Target, a DUF3847 domain-containing protein: MEALNRKPDLSPRRSMMLDEQTRIEEIGMTVREQRRIACDKHLSDEDKGLCVIAAKILVNGQRIVFDDLMDCFTTEELEKITAFLFPDKAEDGEKKA

Starting binder, a nanobody (VHH): QVQLQESGGGLVQAGGSLRLSCAASGTTSGILRTGWYRQAPGKERELVAGITGSGITNYADSVKSRFTISRDNAKNTVYLQMNSLKPEDTAVYYCAARSLSNLYGGYWGQGTQVTVSS

Predicted starting complex, target first:
């Protein structure tokens, strides 16, 4: 069979400013990348989380890798990025029934 | 990997105060944010207050100025000081933590009942 000729839309969904110089954009993530991270038996559960965060963002329009996330951001900045990606929404948030 | 234990709930008269505690144990190094949620009978669970590892806080509008969230890093414990309690604050209060090891669902405690009588 020929390969399916369909491409996922991974373009930016929404954005935040981390500081005056740094724009964070949320992007899509393929099923393959999610599976690759989830099934990597050499990564700790915490490192898998960092890989997921790195895969879901652009920084000033550029994709980053695990080591960029580890080395180029403070722990406070990671908290802000994570809150942006995984907000407390209607199921767990302030919205009414 | 992370266990959360709530305590400090109980029965209190309107206008009174309670302090809830959430003690975290296990692999707590990846915790990015801890929050208090509440659920009253017949209602959806709602965020009450949250605190990050660096100490940044946020509050639901309905509890702002009456409730204070705080953290004791030495004890791995997050507190919710609840003042000027109203009958509308009656709910089961849950502690939850978002961690690098569980970004999507988070870790949850079993809940503690708070009942405010008029």
């Amino acid at each position: 069979m020929e390969a399916l000729n369909r491409k996922p839309d991974l373009s930016p969904r929404r954005s935040m400013m981390l500081d005056e110089q740094t724009r964070i954009e949320e992007i899509g993530m393929t099923v393959r990348e999610q599976r690759r991270i989830a099934c990597d038996k050499h990564l700790s559960d915490e490192d898998k989380g960092l890989c997921v965060i790195a895969a879901k963002i652009l920084v000033n329009g550029q994709r980053i890798v695990f080591d960029d996330l580890m080395d180029c951001f403070t722990t406070e900045e990671l908290e802000k990025i994570t809150a942006f990606l995984f907000p407390d929404k209607a199921e767990d948030g302030e919205k009414k029934a | 990997q992370v266990q959360l234990q709530e305590s400090g709930g109980g029965l209190v008269q309107a206008g009174g105060s309670l302090r809830l505690s959430c003690a975290a144990s296990g692999t707590t190094s990846g915790i990015l944010r801890t929050g208090w949620y509440r659920q009253a009978p017949g209602k959806e669970r709602e965020l009450v207050a949250g605190i990050t590892g660096s100490g940044i806080t946020n509050y639901a509008d309905s509890v702002k100025s009456r409730f204070t969230i705080s953290r004791d890093n030495a004890k791995n414990t997050v507190y919710l000081q609840m003042n000027s309690l109203k009958p509308e604050d009656t709910a089961v209060y849950y502690c939850a933590a978002r961690s690098l090891s569980n970004l999507y669902g988070g870790y949850w405690g079993q809940g503690t009942q708070v009942t405010v009588s008029s």

The site is a largely helical surface of the target, with a nonpolar patch (Gly49, Leu50, Val52, Ile53 and the loop residue Phe86) and several acidic residues (Asp45, Glu46, Glu76, Glu79, Asp88). All three of the binder's CDR loops touch it. Numbering runs sequentially along each chain, not by an antibody scheme. Every structure and outcome here is computed, and none has been checked by experiment. Each candidate makes one change to the baseline, the best design so far.

When G53Y is introduced in CDR2, the predicted complex is about as tight as before. Gly53 hydrogen-bonds through its backbone to the target's Glu79, which the tyrosine only grazes. The binder's Tyr37 gains packing against the target's Asp88, perhaps offsetting the loss. The starting design remains the baseline.

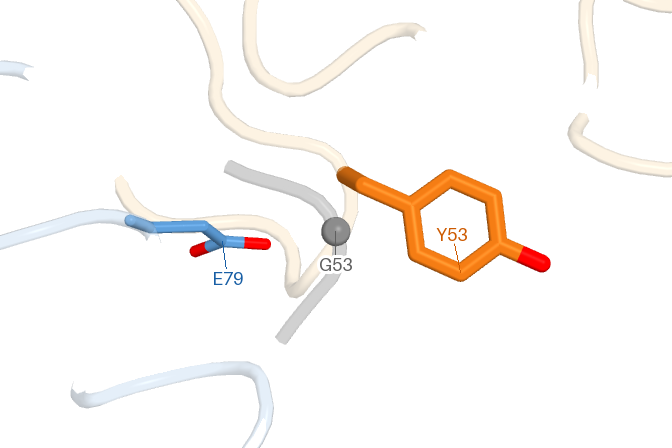
G53Y beside the target's Glu79, with the old side chain gray, the new one orange and target residues blue. These views use one predicted model apiece and draw its polar contacts as dashes; the text counts only contacts that most of the models share.

With R98N in CDR3, predicted binding goes down sharply. Arg98 forms a salt bridge with the target's Asp88, packs against Phe86 and hydrogen-bonds to its backbone. The short, neutral asparagine only brushes the target's Thr82 and Phe86, and the binder shifts. Tyr37 again meets Asp88, but this apparently cannot replace arginine's reach and charge.

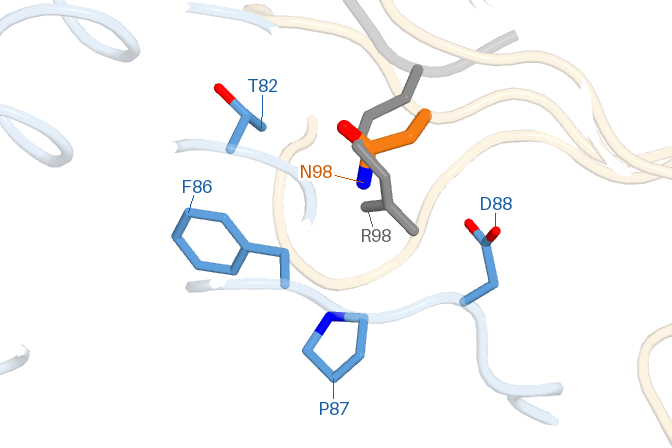
R98N with the target's Thr82, Phe86, Pro87 and Asp88.

Under L100V in CDR3, modelled affinity falls steeply. Valine still packs against the target's Glu46 and Leu50, as leucine does, and the binder's Ser101 gains contact with Glu46. However, the binder's Arg98 loses its hydrogen bond to the target's Phe86 backbone. The shorter side chain may seat the loop differently, at a cost to its neighbor.

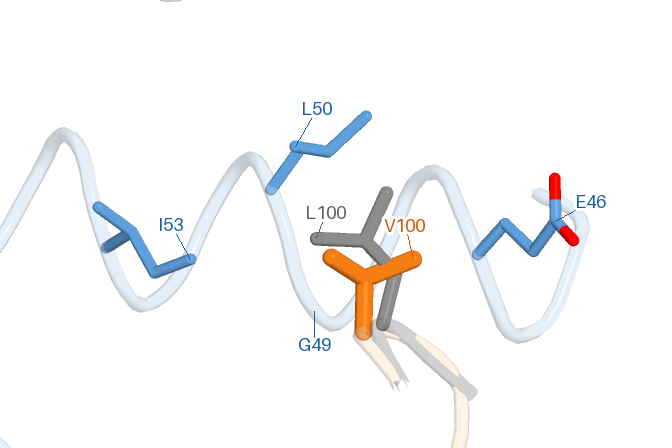
L100V with the target's Glu46, Gly49, Leu50 and Ile53.

The computed verdict on L103D, also in CDR3, is strongly destabilizing for binding. Leu103 lies on the target's Gly49, Val52, Ile53 and Phe86, and with aspartate no reliable bound arrangement emerges. Burying a carboxylate against this nonpolar patch would strip away its water without offering a partner for the charge.

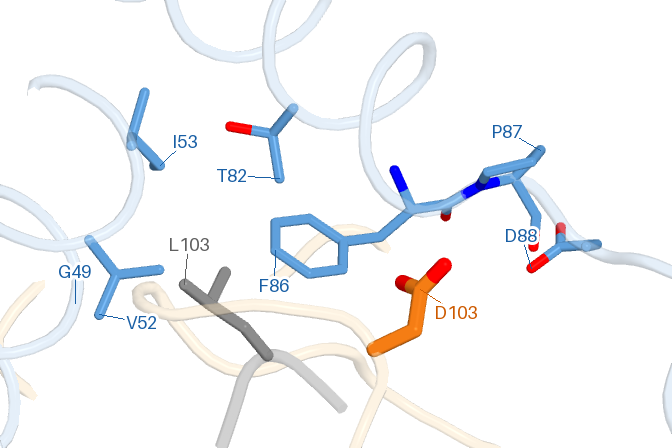
L103D overlaid on the baseline pose, with the target's Gly49, Val52, Ile53, Thr82, Phe86, Pro87 and Asp88.

Relative to the baseline, L32R in CDR1 makes the predicted interaction far weaker. Leu32 rests against the target's Thr82, whereas the arginine variant cannot be placed with confidence. Although the site has many acidic residues, this spot seems to suit compact nonpolar packing better than a long, charged side chain.

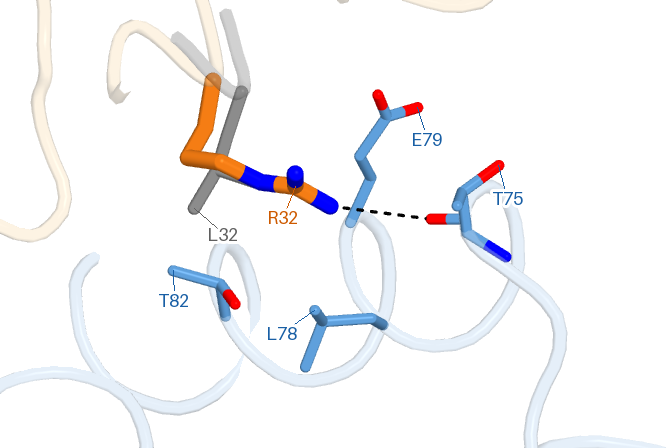
L32R with the target's Thr75, Leu78, Glu79 and Thr82.

R33I in CDR1 renders the binder less sticky toward the target in the model. Arg33 packs against the target's Asp88 and forms a salt bridge with it. Isoleucine keeps no consistent contact, and the binder moves. The lost charge pairing is the likely cost.

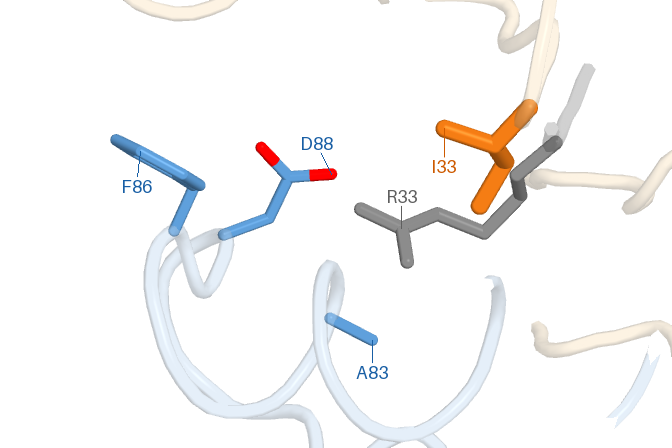
R33I with the target's Ala83, Phe86 and Asp88.

When S54W is introduced in CDR2, the predicted complex is much weaker. Ser54 hydrogen-bonds to the target's Glu79 through both side chain and backbone. With tryptophan the binder finds no dependable position, possibly because the large ring crowds this close polar contact.

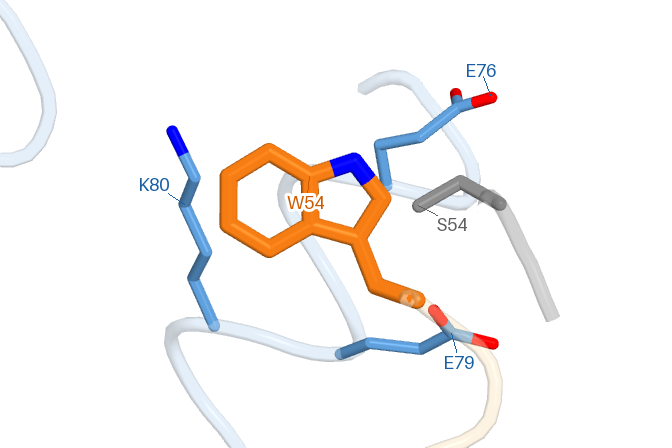
S54W with the target's Glu76, Glu79 and Lys80.

With S54N, predicted binding goes up. Asparagine keeps both kinds of hydrogen bond to the target's Glu79, adds one to Thr75, and packs against Glu76 and Glu79. Its amide reaches a little farther than serine's hydroxyl, which plausibly lets it link more of this helix. The binder settles into a shifted position, and S54N is carried forward in the new baseline.

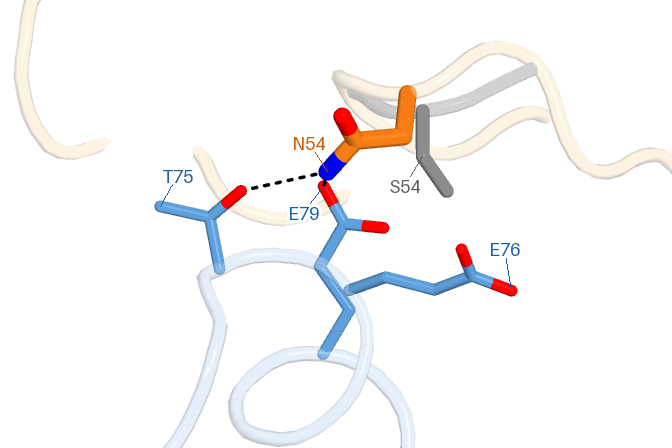
S54N with the target's Thr75, Glu76 and Glu79.

Under S101H in CDR3, expected affinity drops sharply. Ser101 sits against the target's Asp45, and the histidine variant yields no trustworthy complex. The ring may be too large for this position, though there are no new contacts to confirm that.

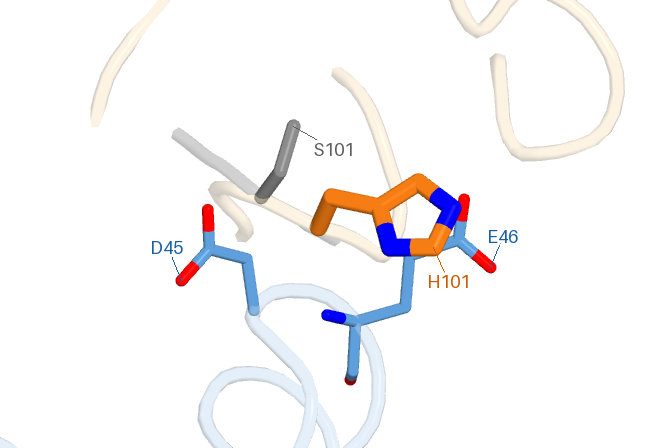
S101H overlaid on the baseline pose, with the target's Asp45 and Glu46.

L100V, now tested alongside Asn54, is computed to be strongly destabilizing for binding. Leucine's packing on the target's Glu46 and Leu50 gives way this time to an uncertain placement of the whole binder. The gain in CDR2 evidently does not make up for shortening this side chain.

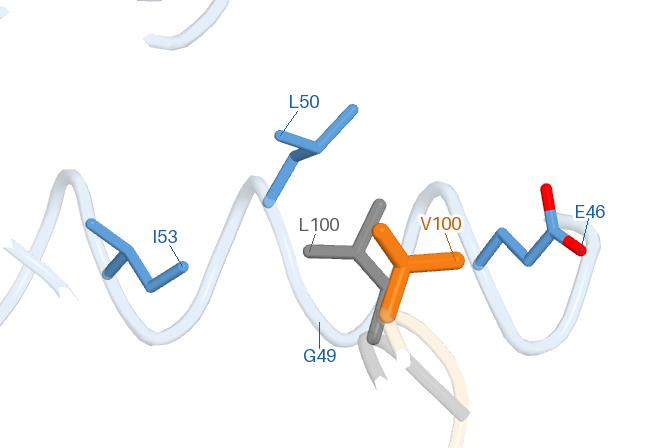
L100V overlaid on the Asn54 baseline pose, with the target's Glu46, Gly49, Leu50 and Ile53.

Compared with the baseline, N54P makes the modelled interaction far weaker. Proline packs against the target's Thr75, Glu76 and Glu79 but makes none of asparagine's hydrogen bonds, having neither a polar side chain nor a backbone NH. As the binder shifts, its Ile56 gains packing on the target's Glu76 and its Leu100 on Gly49, while its Arg33 loses the baseline's contacts with the target's Ala83 and Phe86 backbone. Packing alone seems insufficient at position 54.

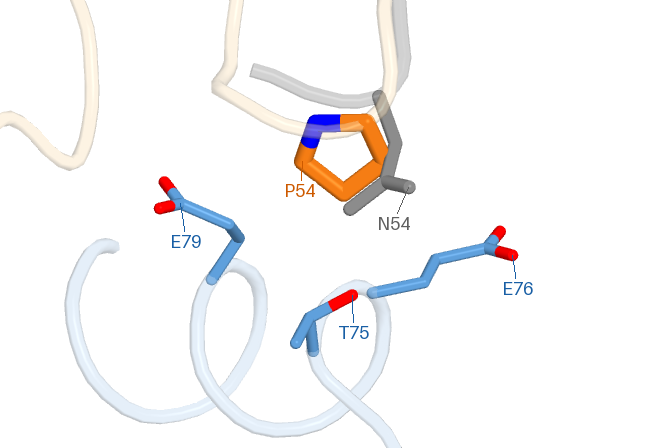
N54P with the target's Thr75, Glu76 and Glu79.

Y104H in CDR3 leaves the binder much less sticky by prediction. In the baseline, Tyr104 lies against the target's Val52 and Phe86. With histidine, the model reaches no convincing docked structure. A smaller, more polar ring probably covers these hydrophobic residues poorly.

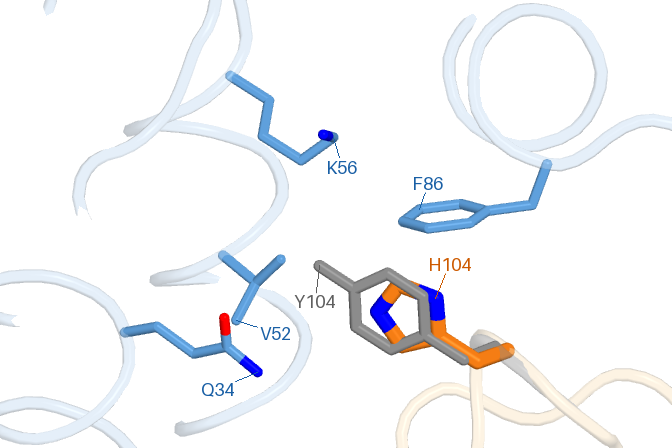
Y104H with the target's Gln34, Val52, Lys56 and Phe86.

When L100F is introduced, the computed complex is far weaker. Leucine fits against the target's Glu46 and Leu50, but the phenylalanine variant has no well-defined binding position. Since both a smaller and a larger nonpolar residue fare badly, shape appears to matter here as well as hydrophobicity.

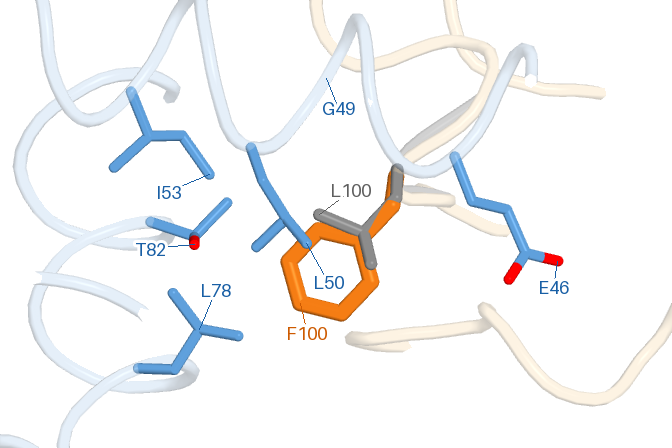
L100F overlaid on the baseline pose, with the target's Glu46, Gly49, Leu50, Ile53, Leu78 and Thr82.

With R33N, predicted binding falls a long way. In this baseline, Arg33 packs against the target's Ala83 and Asp88, hydrogen-bonds to the Phe86 backbone and forms the Asp88 salt bridge. Asparagine leaves the complex unresolved. It is polar, but like isoleucine it lacks the length and positive charge that these contacts appear to need.

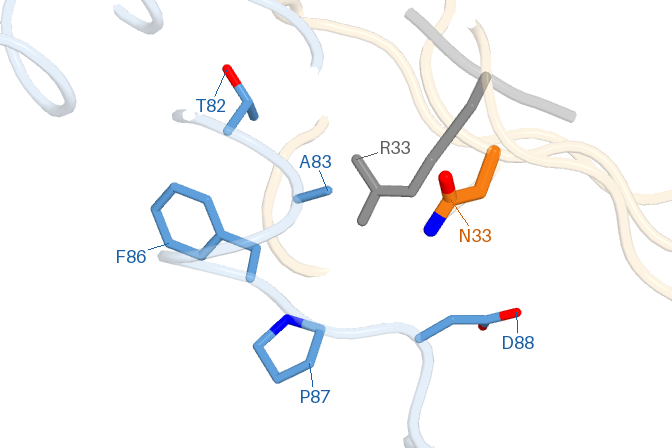
R33N with the target's Thr82, Ala83, Phe86, Pro87 and Asp88.

Under G30E in CDR1, modelled affinity goes down steeply. Gly30 makes a backbone hydrogen bond to the target's Glu46, and the glutamate variant cannot be docked reliably. The change would put one negative charge beside another, and it may also restrict a loop shape that glycine allows.

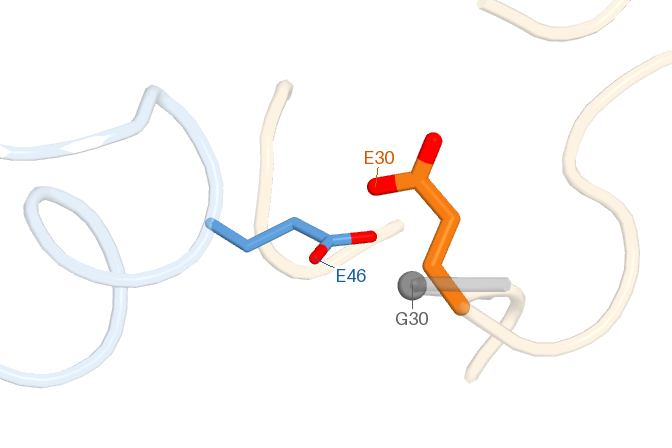
G30E with the target's Glu46.

The predicted verdict on I56W in CDR2 is destabilizing for binding. Ile56 makes only a glancing contact with the target's Glu76 in this baseline, while tryptophan hydrogen-bonds to it. The added bond does not explain the decline. The binder also shifts, so accommodating the ring may cost more than the bond returns.

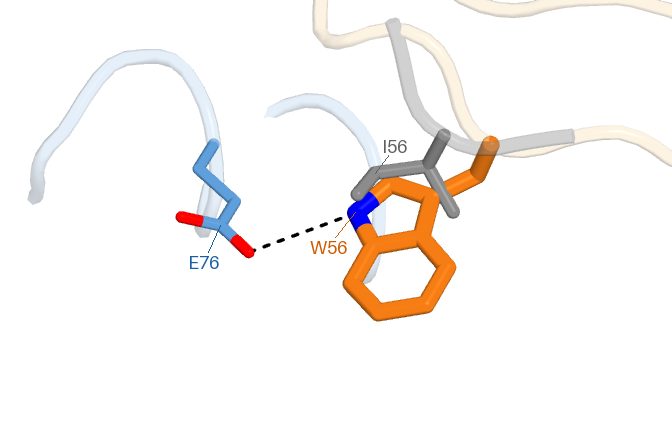
I56W with the target's Glu76.

Relative to the baseline, L100N makes the expected interaction much weaker. Leucine's contacts with the target's Glu46 and Leu50 are replaced by no credible bound structure. Asparagine branches at the same carbon as leucine, but its polar amide is presumably a poor partner for Leu50.

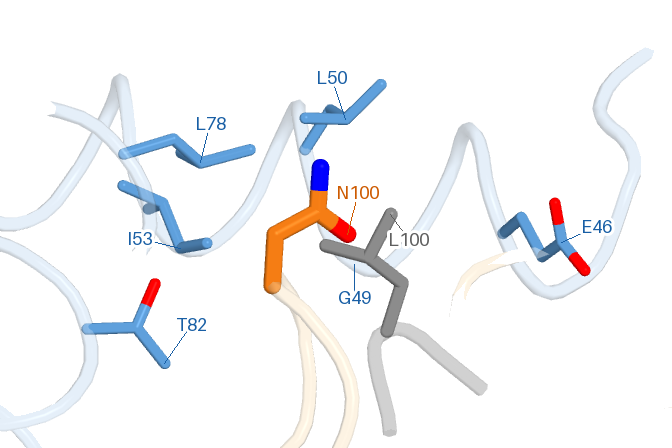
L100N overlaid on the baseline pose, with the target's Glu46, Gly49, Leu50, Ile53, Leu78 and Thr82.

G106L in CDR3 renders the binder stickier toward the target in the model. Gly106 has no lasting target contact, and leucine only skims the target's Asp88. The binder's Arg33 stops packing against Asp88 but keeps the salt bridge. These contacts do not explain the gain, though replacing a flexible glycine might steady the loop. G106L joins S54N in the baseline.

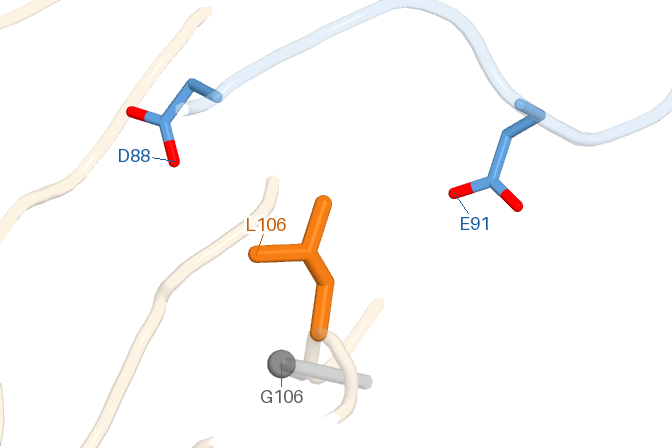
G106L with the target's Asp88 and Glu91.

When L100I is introduced, the predicted complex is far weaker. Isoleucine keeps leucine's packing on the target's Glu46 and Leu50 and adds Gly49 and Ile53, so the contacts do not account for the loss. Like valine, it branches next to the backbone, which may strain the loop. The baseline keeps Leu100.

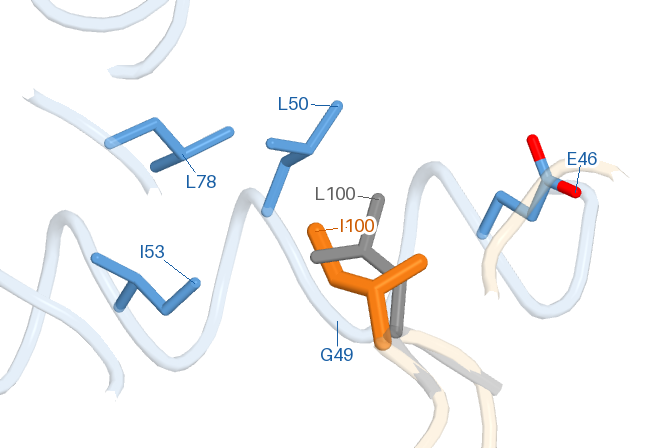
L100I with the target's Glu46, Gly49, Leu50, Ile53 and Leu78.

The best design overall carries S54N and G106L. It is predicted to bind far better than the starting nanobody, and its interface is modelled with confidence.

Final binder: QVQLQESGGGLVQAGGSLRLSCAASGTTSGILRTGWYRQAPGKERELVAGITGNGITNYADSVKSRFTISRDNAKNTVYLQMNSLKPEDTAVYYCAARSLSNLYGLYWGQGTQVTVSS

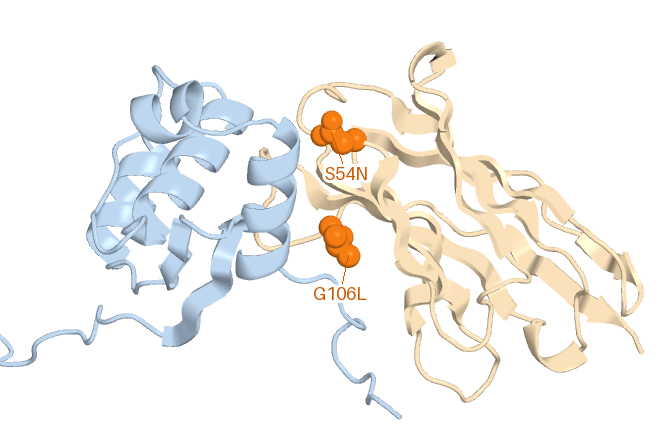
The whole final complex, with the target pale blue, the binder pale orange and the side chains that differ from the start as orange spheres.

For this target, the predictions favor closely fitted hydrophobic side chains over the nonpolar patch. The binder's Leu103 covers the target's Gly49, Val52, Ile53 and Phe86, its Tyr104 lies on Val52 and Phe86, and its Leu32 rests on Thr82. Charged or more polar replacements at these positions all fare badly. Position 100, against the target's Glu46 and Leu50, is especially selective, preferring leucine to valine, isoleucine, phenylalanine and asparagine.

The favored polar contacts are just as specific. Long, positive arginines at binder positions 33 and 98 pair with the target's Asp88 and hydrogen-bond to the neighboring backbone. In CDR2, Thr52, Gly53 and Asn54 all hydrogen-bond to the target's Glu79, and position 54 does best with a modestly sized amide that also reaches Thr75. The binder's Ser29 and Gly30 hold the target's Glu46, and its small Ser101 fits against Asp45. Leucine is preferred to glycine at binder position 106, despite having little direct contact.

The predictions argue against short, neutral replacements for either arginine, acidic residues at binder positions 30 and 103, proline at 54, and rings at 54, 56 and 101, although position 53 tolerates tyrosine. An extra contact is not enough on its own, since several candidates gain one and are still predicted to bind more weakly.